Client: The target is a pyridoxamine 5'-phosphate oxidase N-terminal domain-containing protein from the Terrabacteria group.

Its sequence is: MTLSASAITESVAERLARETVVWLTTVGRTGAPVPTPVWFEWSGTEFLIFSQPATAKLANIEKNPQVALNFNSSAHGGEVSVFTGKAHVDPDGPTAEEWAAYVEKYRGDMAGLDYTPERFRQDYATLIRVAPDRLRGW

The starting minibinder is: ESATLFFVLRKKGDKIMLRLYYEGKVYVFEIDPKTLEIKSANGNASSFDEVLEKMSKKEAEEFKKKLLEAVKEALKKQ

A model of the two together, with the target as the first chain:
Amino acid sequence: MTLSASAITESVAERLARETVVWLTTVGRTGAPVPTPVWFEWSGTEFLIFSQPATAKLANIEKNPQVALNFNSSAHGGEVSVFTGKAHVDPDGPTAEEWAAYVEKYRGDMAGLDYTPERFRQDYATLIRVAPDRLRGW
Amino acid sequence: ESATLFFVLRKKGDKIMLRLYYEGKVYVFEIDPKTLEIKSANGNASSFDEVLEKMSKKEAEEFKKKLLEAVKEALKKQ
Repeated sequence: MTLSASAITESVAERLARETVVWLTTVGRTGAPVPTPVWFEWSGTEFLIFSQPATAKLANIEKNPQVALNFNSSAHGGEVSVFTGKAHVDPDGPTAEEWAAYVEKYRGDMAGLDYTPERFRQDYATLIRVAPDRLRGW
Repeated sequence: ESATLFFVLRKKGDKIMLRLYYEGKVYVFEIDPKTLEIKSANGNASSFDEVLEKMSKKEAEEFKKKLLEAVKEALKKQ
């Protein structure tokens, strides 16, 4: 199930390229929503999220793949984009193009945390993919 | 149809970064603002010419025209 092309407008695509943090909400073992801010890259069809292994979000996704992703709103509750879909772990990792795009987006932030891109990828080795099936916004 | 091809330009230092989204994939290139040379940000990734070859002749011409206009506009805003 994939979000239709008409739902991803140029303004939404620009925002996906510009935004550096998205809130990933997973479903905890009791059914509770668990929001976490994460880095992401937009592949053109999917959110790409790198995680350290054995985190709560990975355990949650394994049991229930339903997730939500949203950016911060404006101070007045506007500029809202909320994506929903199913997450999965991709053991093959990113394509060369996907990794190049991620590094272009985050190299400066990685350096601020004393990471090279190579060390970041080793530590955050688990790739989560989310192909959204719905987008809501106002 | 045209919804499957978007690009975003951002100035980053003395280069222009091109993020191209085409047919569900992302490609990142550097554009030299003086020579307009376009090269891959990652040596293991596809070259600009290789990505253009995936496009129909019509798509490639429209994309190149829009890209040139956007680059000229980005260079005028100083």

Every structure here, and every verdict on whether binding rises, falls or holds, is computed rather than measured.

What happens with F6->L + Y21->R in the binder?

Consultant: Computed binding goes down sharply. In the starting design, F6 on the binder's first strand rests on target A13, while Y21 on the second lies against target A17, W42 and S43. The variant has no reliable placement on the target. Losing the aromatic rings plausibly costs packing, though the substitutions cannot be judged separately.

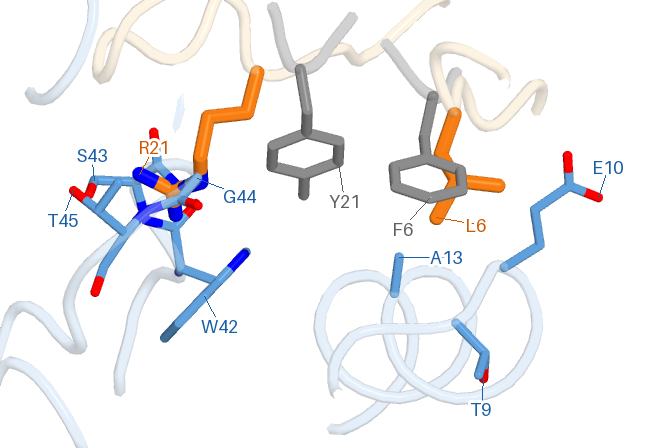
F6->L + Y21->R overlaid on the starting pose near target A13, W42 and S43, with old side chains gray, new ones orange and target residues blue. Each close-up shows one of several predicted models, with close polar atoms joined by dashes; the text goes by what most predictions agree on, which may be fewer bonds.

Client: What about R19->K + V26->M?

Consultant: Computed binding falls steeply. Binder R19, on the second strand, forms salt bridges with target E41 and E104 and hydrogen bonds to the backbone of target A101. Binder V26, on the third, pairs backbone to backbone with target S43 and touches target E98 and A101. No dependable complex emerges afterward. Lysine keeps the charge but lacks arginine's broad hydrogen-bonding group, and methionine is longer and more flexible than valine; either could matter.

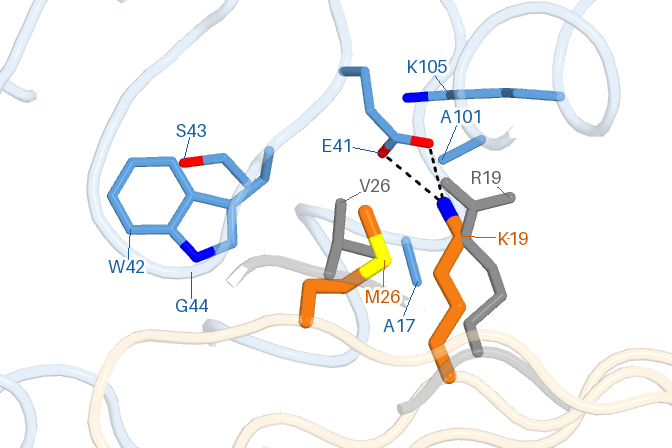
R19->K + V26->M near target E41, S43 and A101.

Client: How does R10->Y + Y21->Q fare?

Consultant: It takes computed binding far down. Binder R10, on the first strand, has no consistent partner in the starting design, whereas Y21 covers target W42 and S43. That makes the lost ring at 21 the likelier cause, but the variant's position is too uncertain to confirm it.

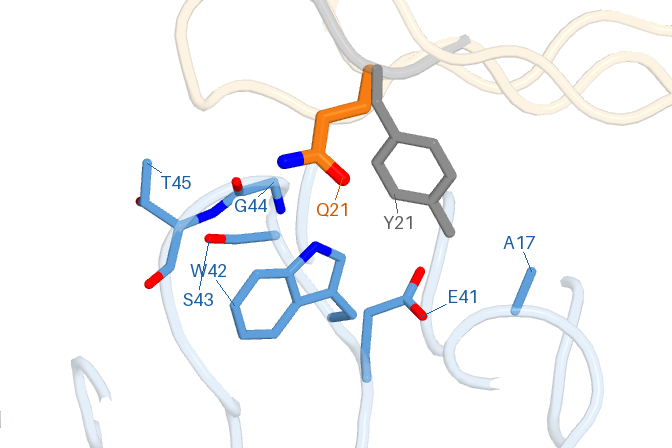
Y21->Q overlaid on the starting pose beside target A17, W42 and S43.

Client: And R19->S + Y27->D?

Consultant: Computed binding drops heavily, leaving no trustworthy arrangement to inspect. Serine is too short and neutral to replace R19's salt bridges. Binder Y27, on the third strand, leans on target E97, so aspartate would put one acid beside another. Both substitutions seem poorly suited to this acidic surface.

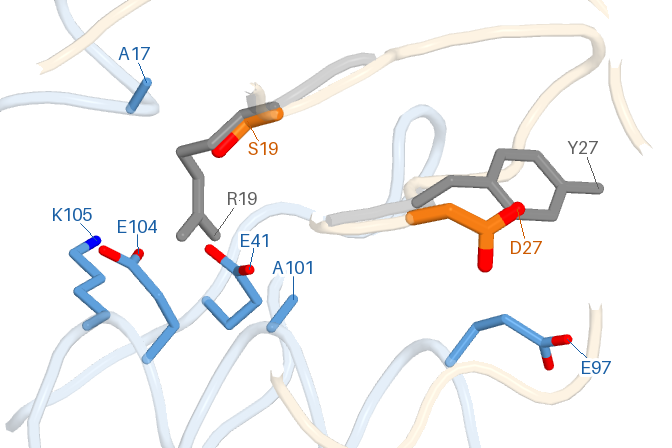
R19->S + Y27->D overlaid on the starting pose near target E41, E97 and E104.

Client: What does R10->Y + R19->E do?

Consultant: It lowers computed binding greatly, and the starting design remains the incumbent. The new contacts are unresolved, but glutamate at binder position 19 would face target E41 and E104, presumably turning attraction into repulsion. The tyrosine's share is unknown.

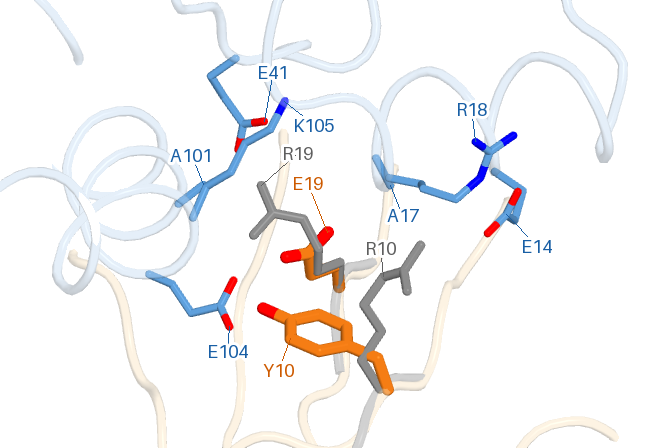
R10->Y + R19->E overlaid on the starting pose near target A17, E41 and E104.

Client: How about F6->Y + E53->K?

Consultant: Computed binding goes up, and this variant becomes the incumbent. Binder Y6 keeps the contact with target A13, adds packing against target I8 and hydrogen bonds to target W42. Nearby, binder V8 gains target A13, binder R10 gains target A17, and binder Y21 trades target A17 for G44, while binder N42 eases off target A100. Position 53, in the binder's first helix, has no lasting target contact before or after. Tyrosine's hydroxyl on a retained ring is the natural explanation, although it is not isolated from the charge reversal.

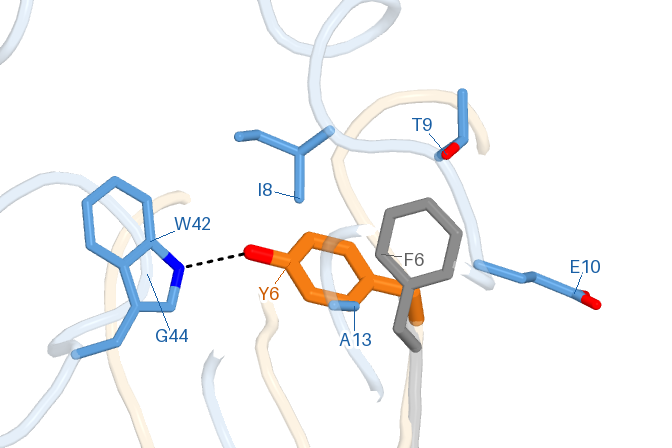
F6->Y beside target I8, A13 and W42.

Client: On that incumbent, what comes of R19->H + N44->A?

Consultant: Computed binding goes down. Binder H19 only grazes target A17, E41 and E104, and the salt bridges disappear. Binder loop position 44 skims target E97 and A100 with either side chain. Histidine, shorter and mostly uncharged, probably accounts for the loss.

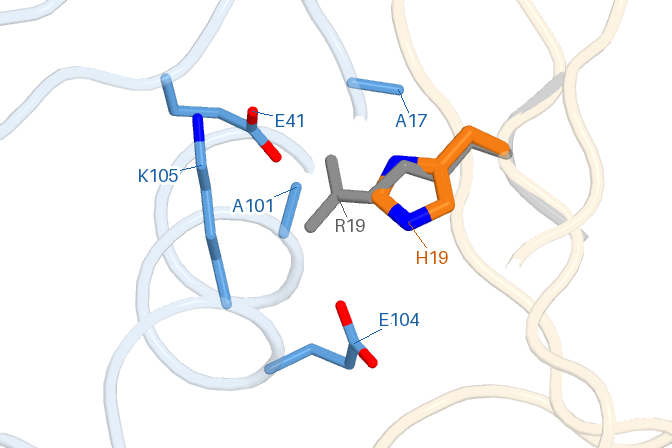
R19->H near target A17, E41 and E104.

Client: And R19->E by itself?

Consultant: Computed binding plunges, with no credible bound position. This isolates binder position 19: exchanging the partner of target E41 and E104 for another acid is enough for a large loss.

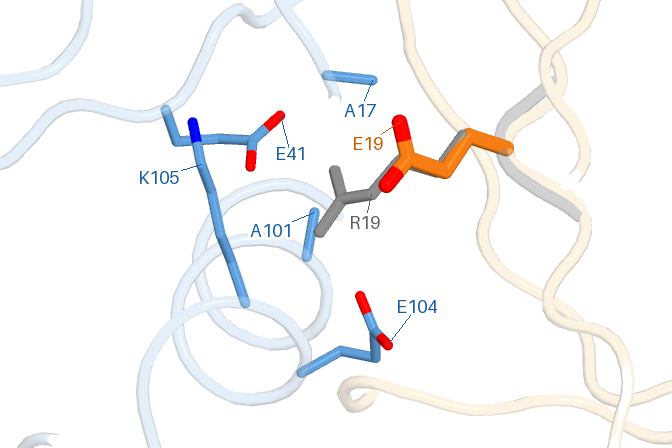
R19->E overlaid on the incumbent's pose near target E41 and E104.

Client: What about R19->M?

Consultant: Here too computed binding goes far down, and the complex is unresolved. Methionine is long but cannot form salt bridges. Since a neutral replacement also fares badly, I infer that losing arginine's polar interactions matters even without added repulsion.

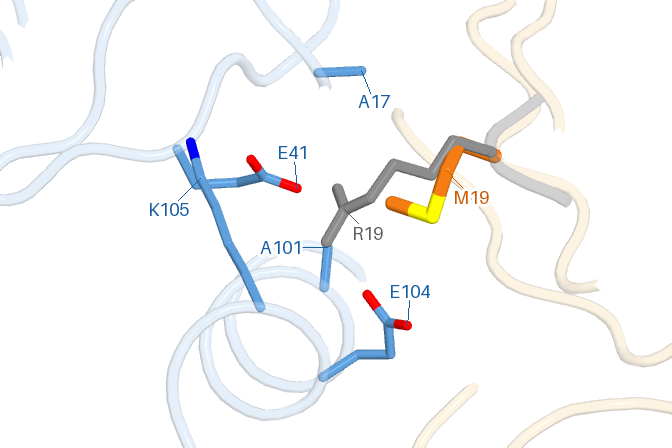
R19->M near target E41, A101 and E104.

Client: What is the result of Y6->F + R19->Q?

Consultant: A large fall in computed binding, with no reliable pose. Phenylalanine lacks the hydroxyl that binder Y6 offers target W42, and glutamine lacks the charge that binder R19 offers target E41 and E104. Both losses may contribute.

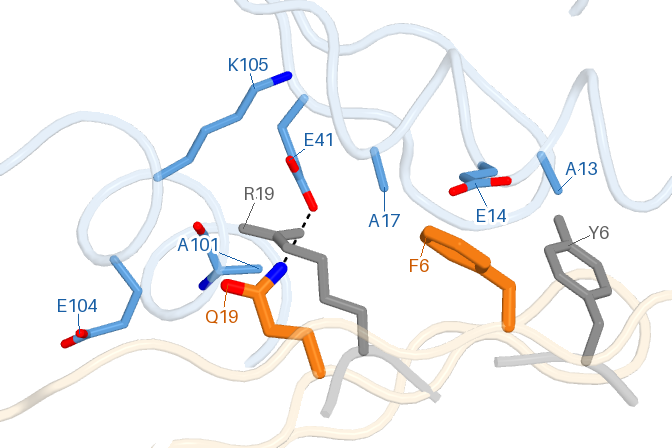
Y6->F + R19->Q near target A13, E41 and E104.

Client: How does V26->I + N44->A compare?

Consultant: Computed binding rises, and both substitutions are carried forward. Binder I26 keeps valine's backbone hydrogen bond to target S43 and its packing against target S43, E98 and A101. Binder A44, like the asparagine, only brushes target E97 and A100. A slightly larger beta-branched side chain may fill the space better while still suiting a strand, but the unchanged contacts do not show which substitution helps.

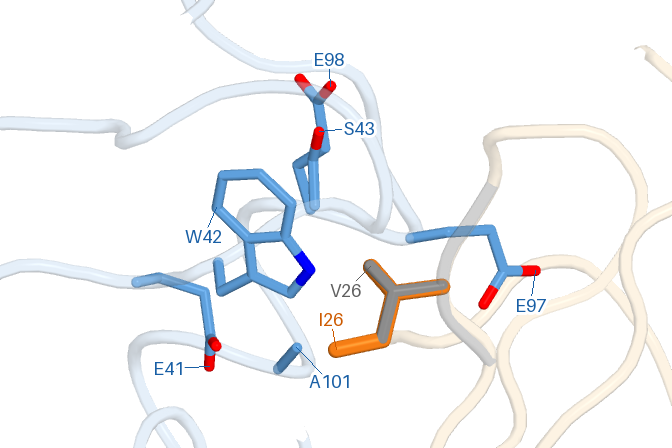
V26->I beside target S43, E98 and A101.

Client: What does N42->P do?

Consultant: It raises computed binding and joins the incumbent. This binder loop residue hardly meets target A100 in either form, so contacts do not explain the gain. Proline restricts the backbone and may steady the loop.

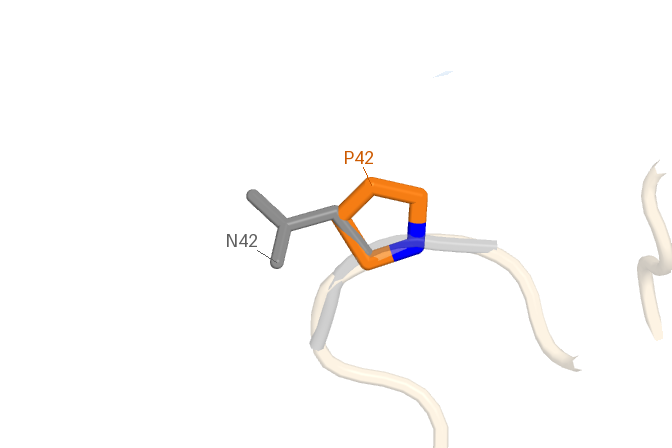
N42->P in the binder, with no target residue near enough to be drawn.

Client: And T4->D + I26->Y?

Consultant: Computed binding goes down a long way. Binder Y26 keeps isoleucine's packing partners and reaches target E41, but the backbone hydrogen bond to target S43 is gone. Binder loop residue T4 rests on target A5, which D4 scarcely reaches. Binder Y6 and K12 lose packing against target I8 and E104, respectively. A new salt bridge from binder R10 to target E104 and a hydrogen bond from binder R19 to target A101 do not compensate. The bulky ring may pry the paired backbones apart, though the aspartate could share the blame.

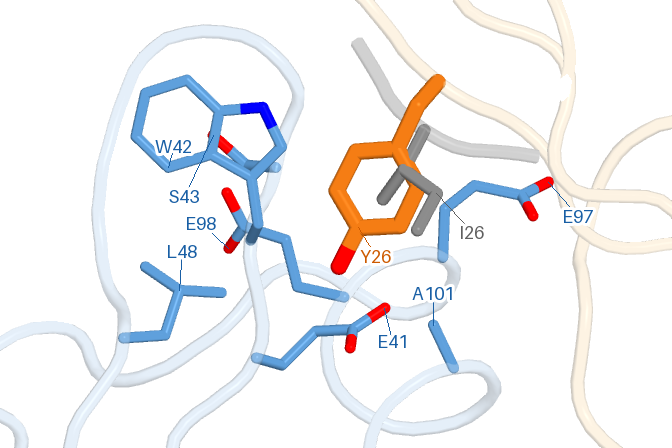
I26->Y among target E41, S43, E98 and A101.

Client: What about A45->T?

Consultant: Computed binding stays about level, so the incumbent stands. This binder loop residue already hydrogen bonds to target E97 through its backbone, and threonine adds a side-chain bond to the same glutamate. That bond may do little more than replace interactions with water.

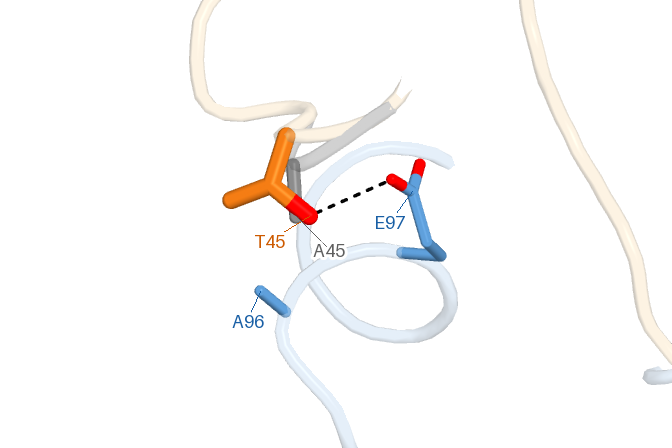
A45->T beside target A96 and E97.

Client: And A41->V + A45->T?

Consultant: Computed binding goes up, making this the incumbent. In the binder's loop, A41 has no regular partner, whereas V41 reaches target A100. Binder T45 again adds its bond to target E97. Because threonine alone makes little difference, valine's nonpolar contact appears to supply the gain, either independently or together with it.

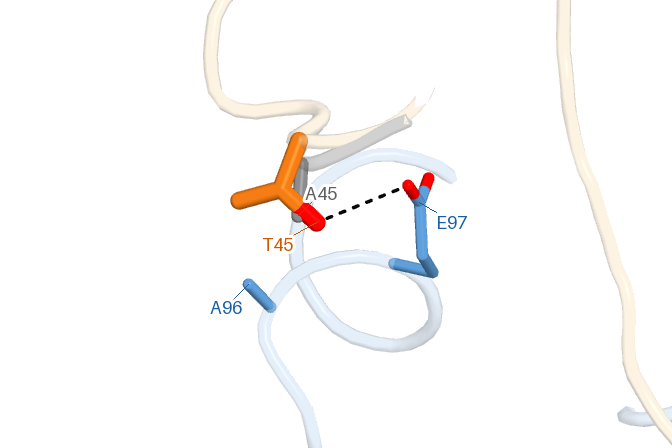
The A45->T substitution of this pair, near target A96 and E97.

Client: How does A3->P + S46->V turn out?

Consultant: Computed binding is essentially unchanged, and neither is kept. Binder position 3, near the chain's start, only skims target A5 either way. At binder loop position 46, valine preserves the backbone hydrogen bond to target E97 and replaces serine's side-chain bond with packing. The hydroxyl therefore looks dispensable in this pairing.

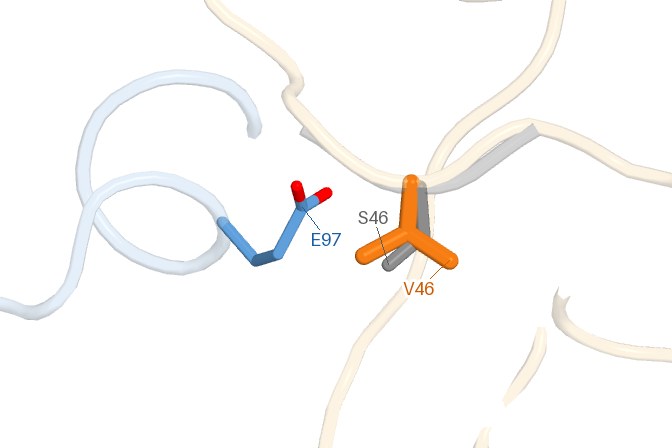
S46->V beside target E97.

Client: What happens with Y6->R + A44->I?

Consultant: Computed binding drops sharply. Binder R6 still touches target A13 and bonds to the backbone of target I8, but loses tyrosine's packing on that isoleucine and its bond to target W42. Binder I44 now presses against target E97 and A100, and binder I26 gains target E41, yet binder T45 and S46 lose their backbone bonds to target E97. The missing ring, a loop displaced by isoleucine, or both could be responsible.

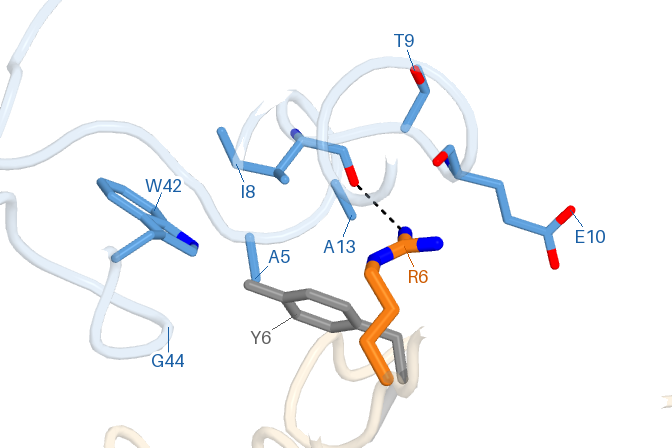
Y6->R near target I8, A13 and W42.

Client: What about M17->I + A74->T?

Consultant: Computed binding holds roughly steady, and the incumbent stays. On the binder's second strand, I17 lies against target E104 as methionine does. Position 74, in the binder's second helix, has no persistent target contact in either form.

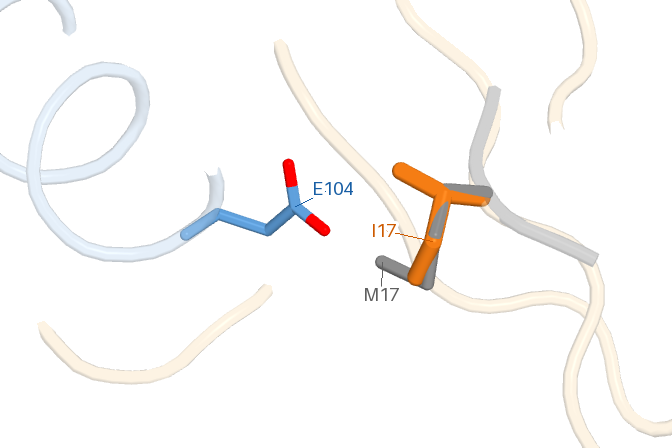
M17->I beside target E104.

Client: And M17->I + D32->P?

Consultant: There is no appreciable change in computed binding, so neither is adopted. Binder I17 again maintains the contact with target E104, suggesting that either nonpolar side chain serves. Position 32, on the binder's third strand, does not consistently engage the target as aspartate or proline.

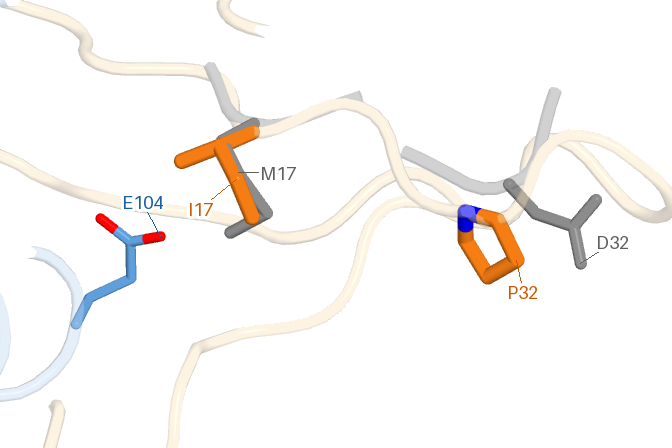
M17->I + D32->P, with target E104.

Client: Which design is best overall, and what does this target want from a binder?

Consultant: The best carries F6->Y + V26->I + A41->V + N42->P + N44->A + A45->T + E53->K. Its computed binding is far above the starting design's, and its interface is predicted with confidence.

Its sequence is: ESATLYFVLRKKGDKIMLRLYYEGKIYVFEIDPKTLEIKSVPGATSSFDEVLKKMSKKEAEEFKKKLLEAVKEALKKQ

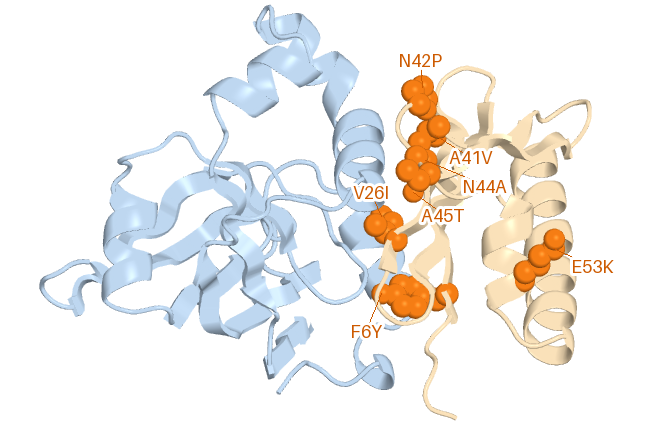
The whole final complex, with the target pale blue, the binder pale orange and side chains that differ from the start as orange spheres.

Consultant: The predictions favor a sheet that meets the target's acids with positive charges and its nonpolar patches with well-fitting side chains. The clearest preference is arginine at binder position 19, bridging target E41 and E104. Every variant replacing it loses computed binding, although only glutamate and methionine are tested alone. In the final model, binder R10 and K12 add salt bridges to target E14 and E104, respectively.

For packing, the predictions favor tyrosine at binder position 6, against target I8, A13 and W42, and retaining binder Y21 over target W42, S43 and G44. They favor a beta-branched residue such as isoleucine at binder position 26, with its backbone bonded to target S43. In the binder's loop, they favor valine at 41 against target A100, proline at 42, a small residue at 44, and backbone bonds from 45 and 46 to target E97. Most of these preferences rest on paired substitutions and remain inferences. Binder positions 17, 45 and 46 tolerate the alternatives tried.

The predictions argue against removing the binder's R19 or its rings at 6 and 21, placing acids opposite the target's glutamates, and adding bulk at binder positions 26 or 44 that gains packing at the expense of backbone hydrogen bonds.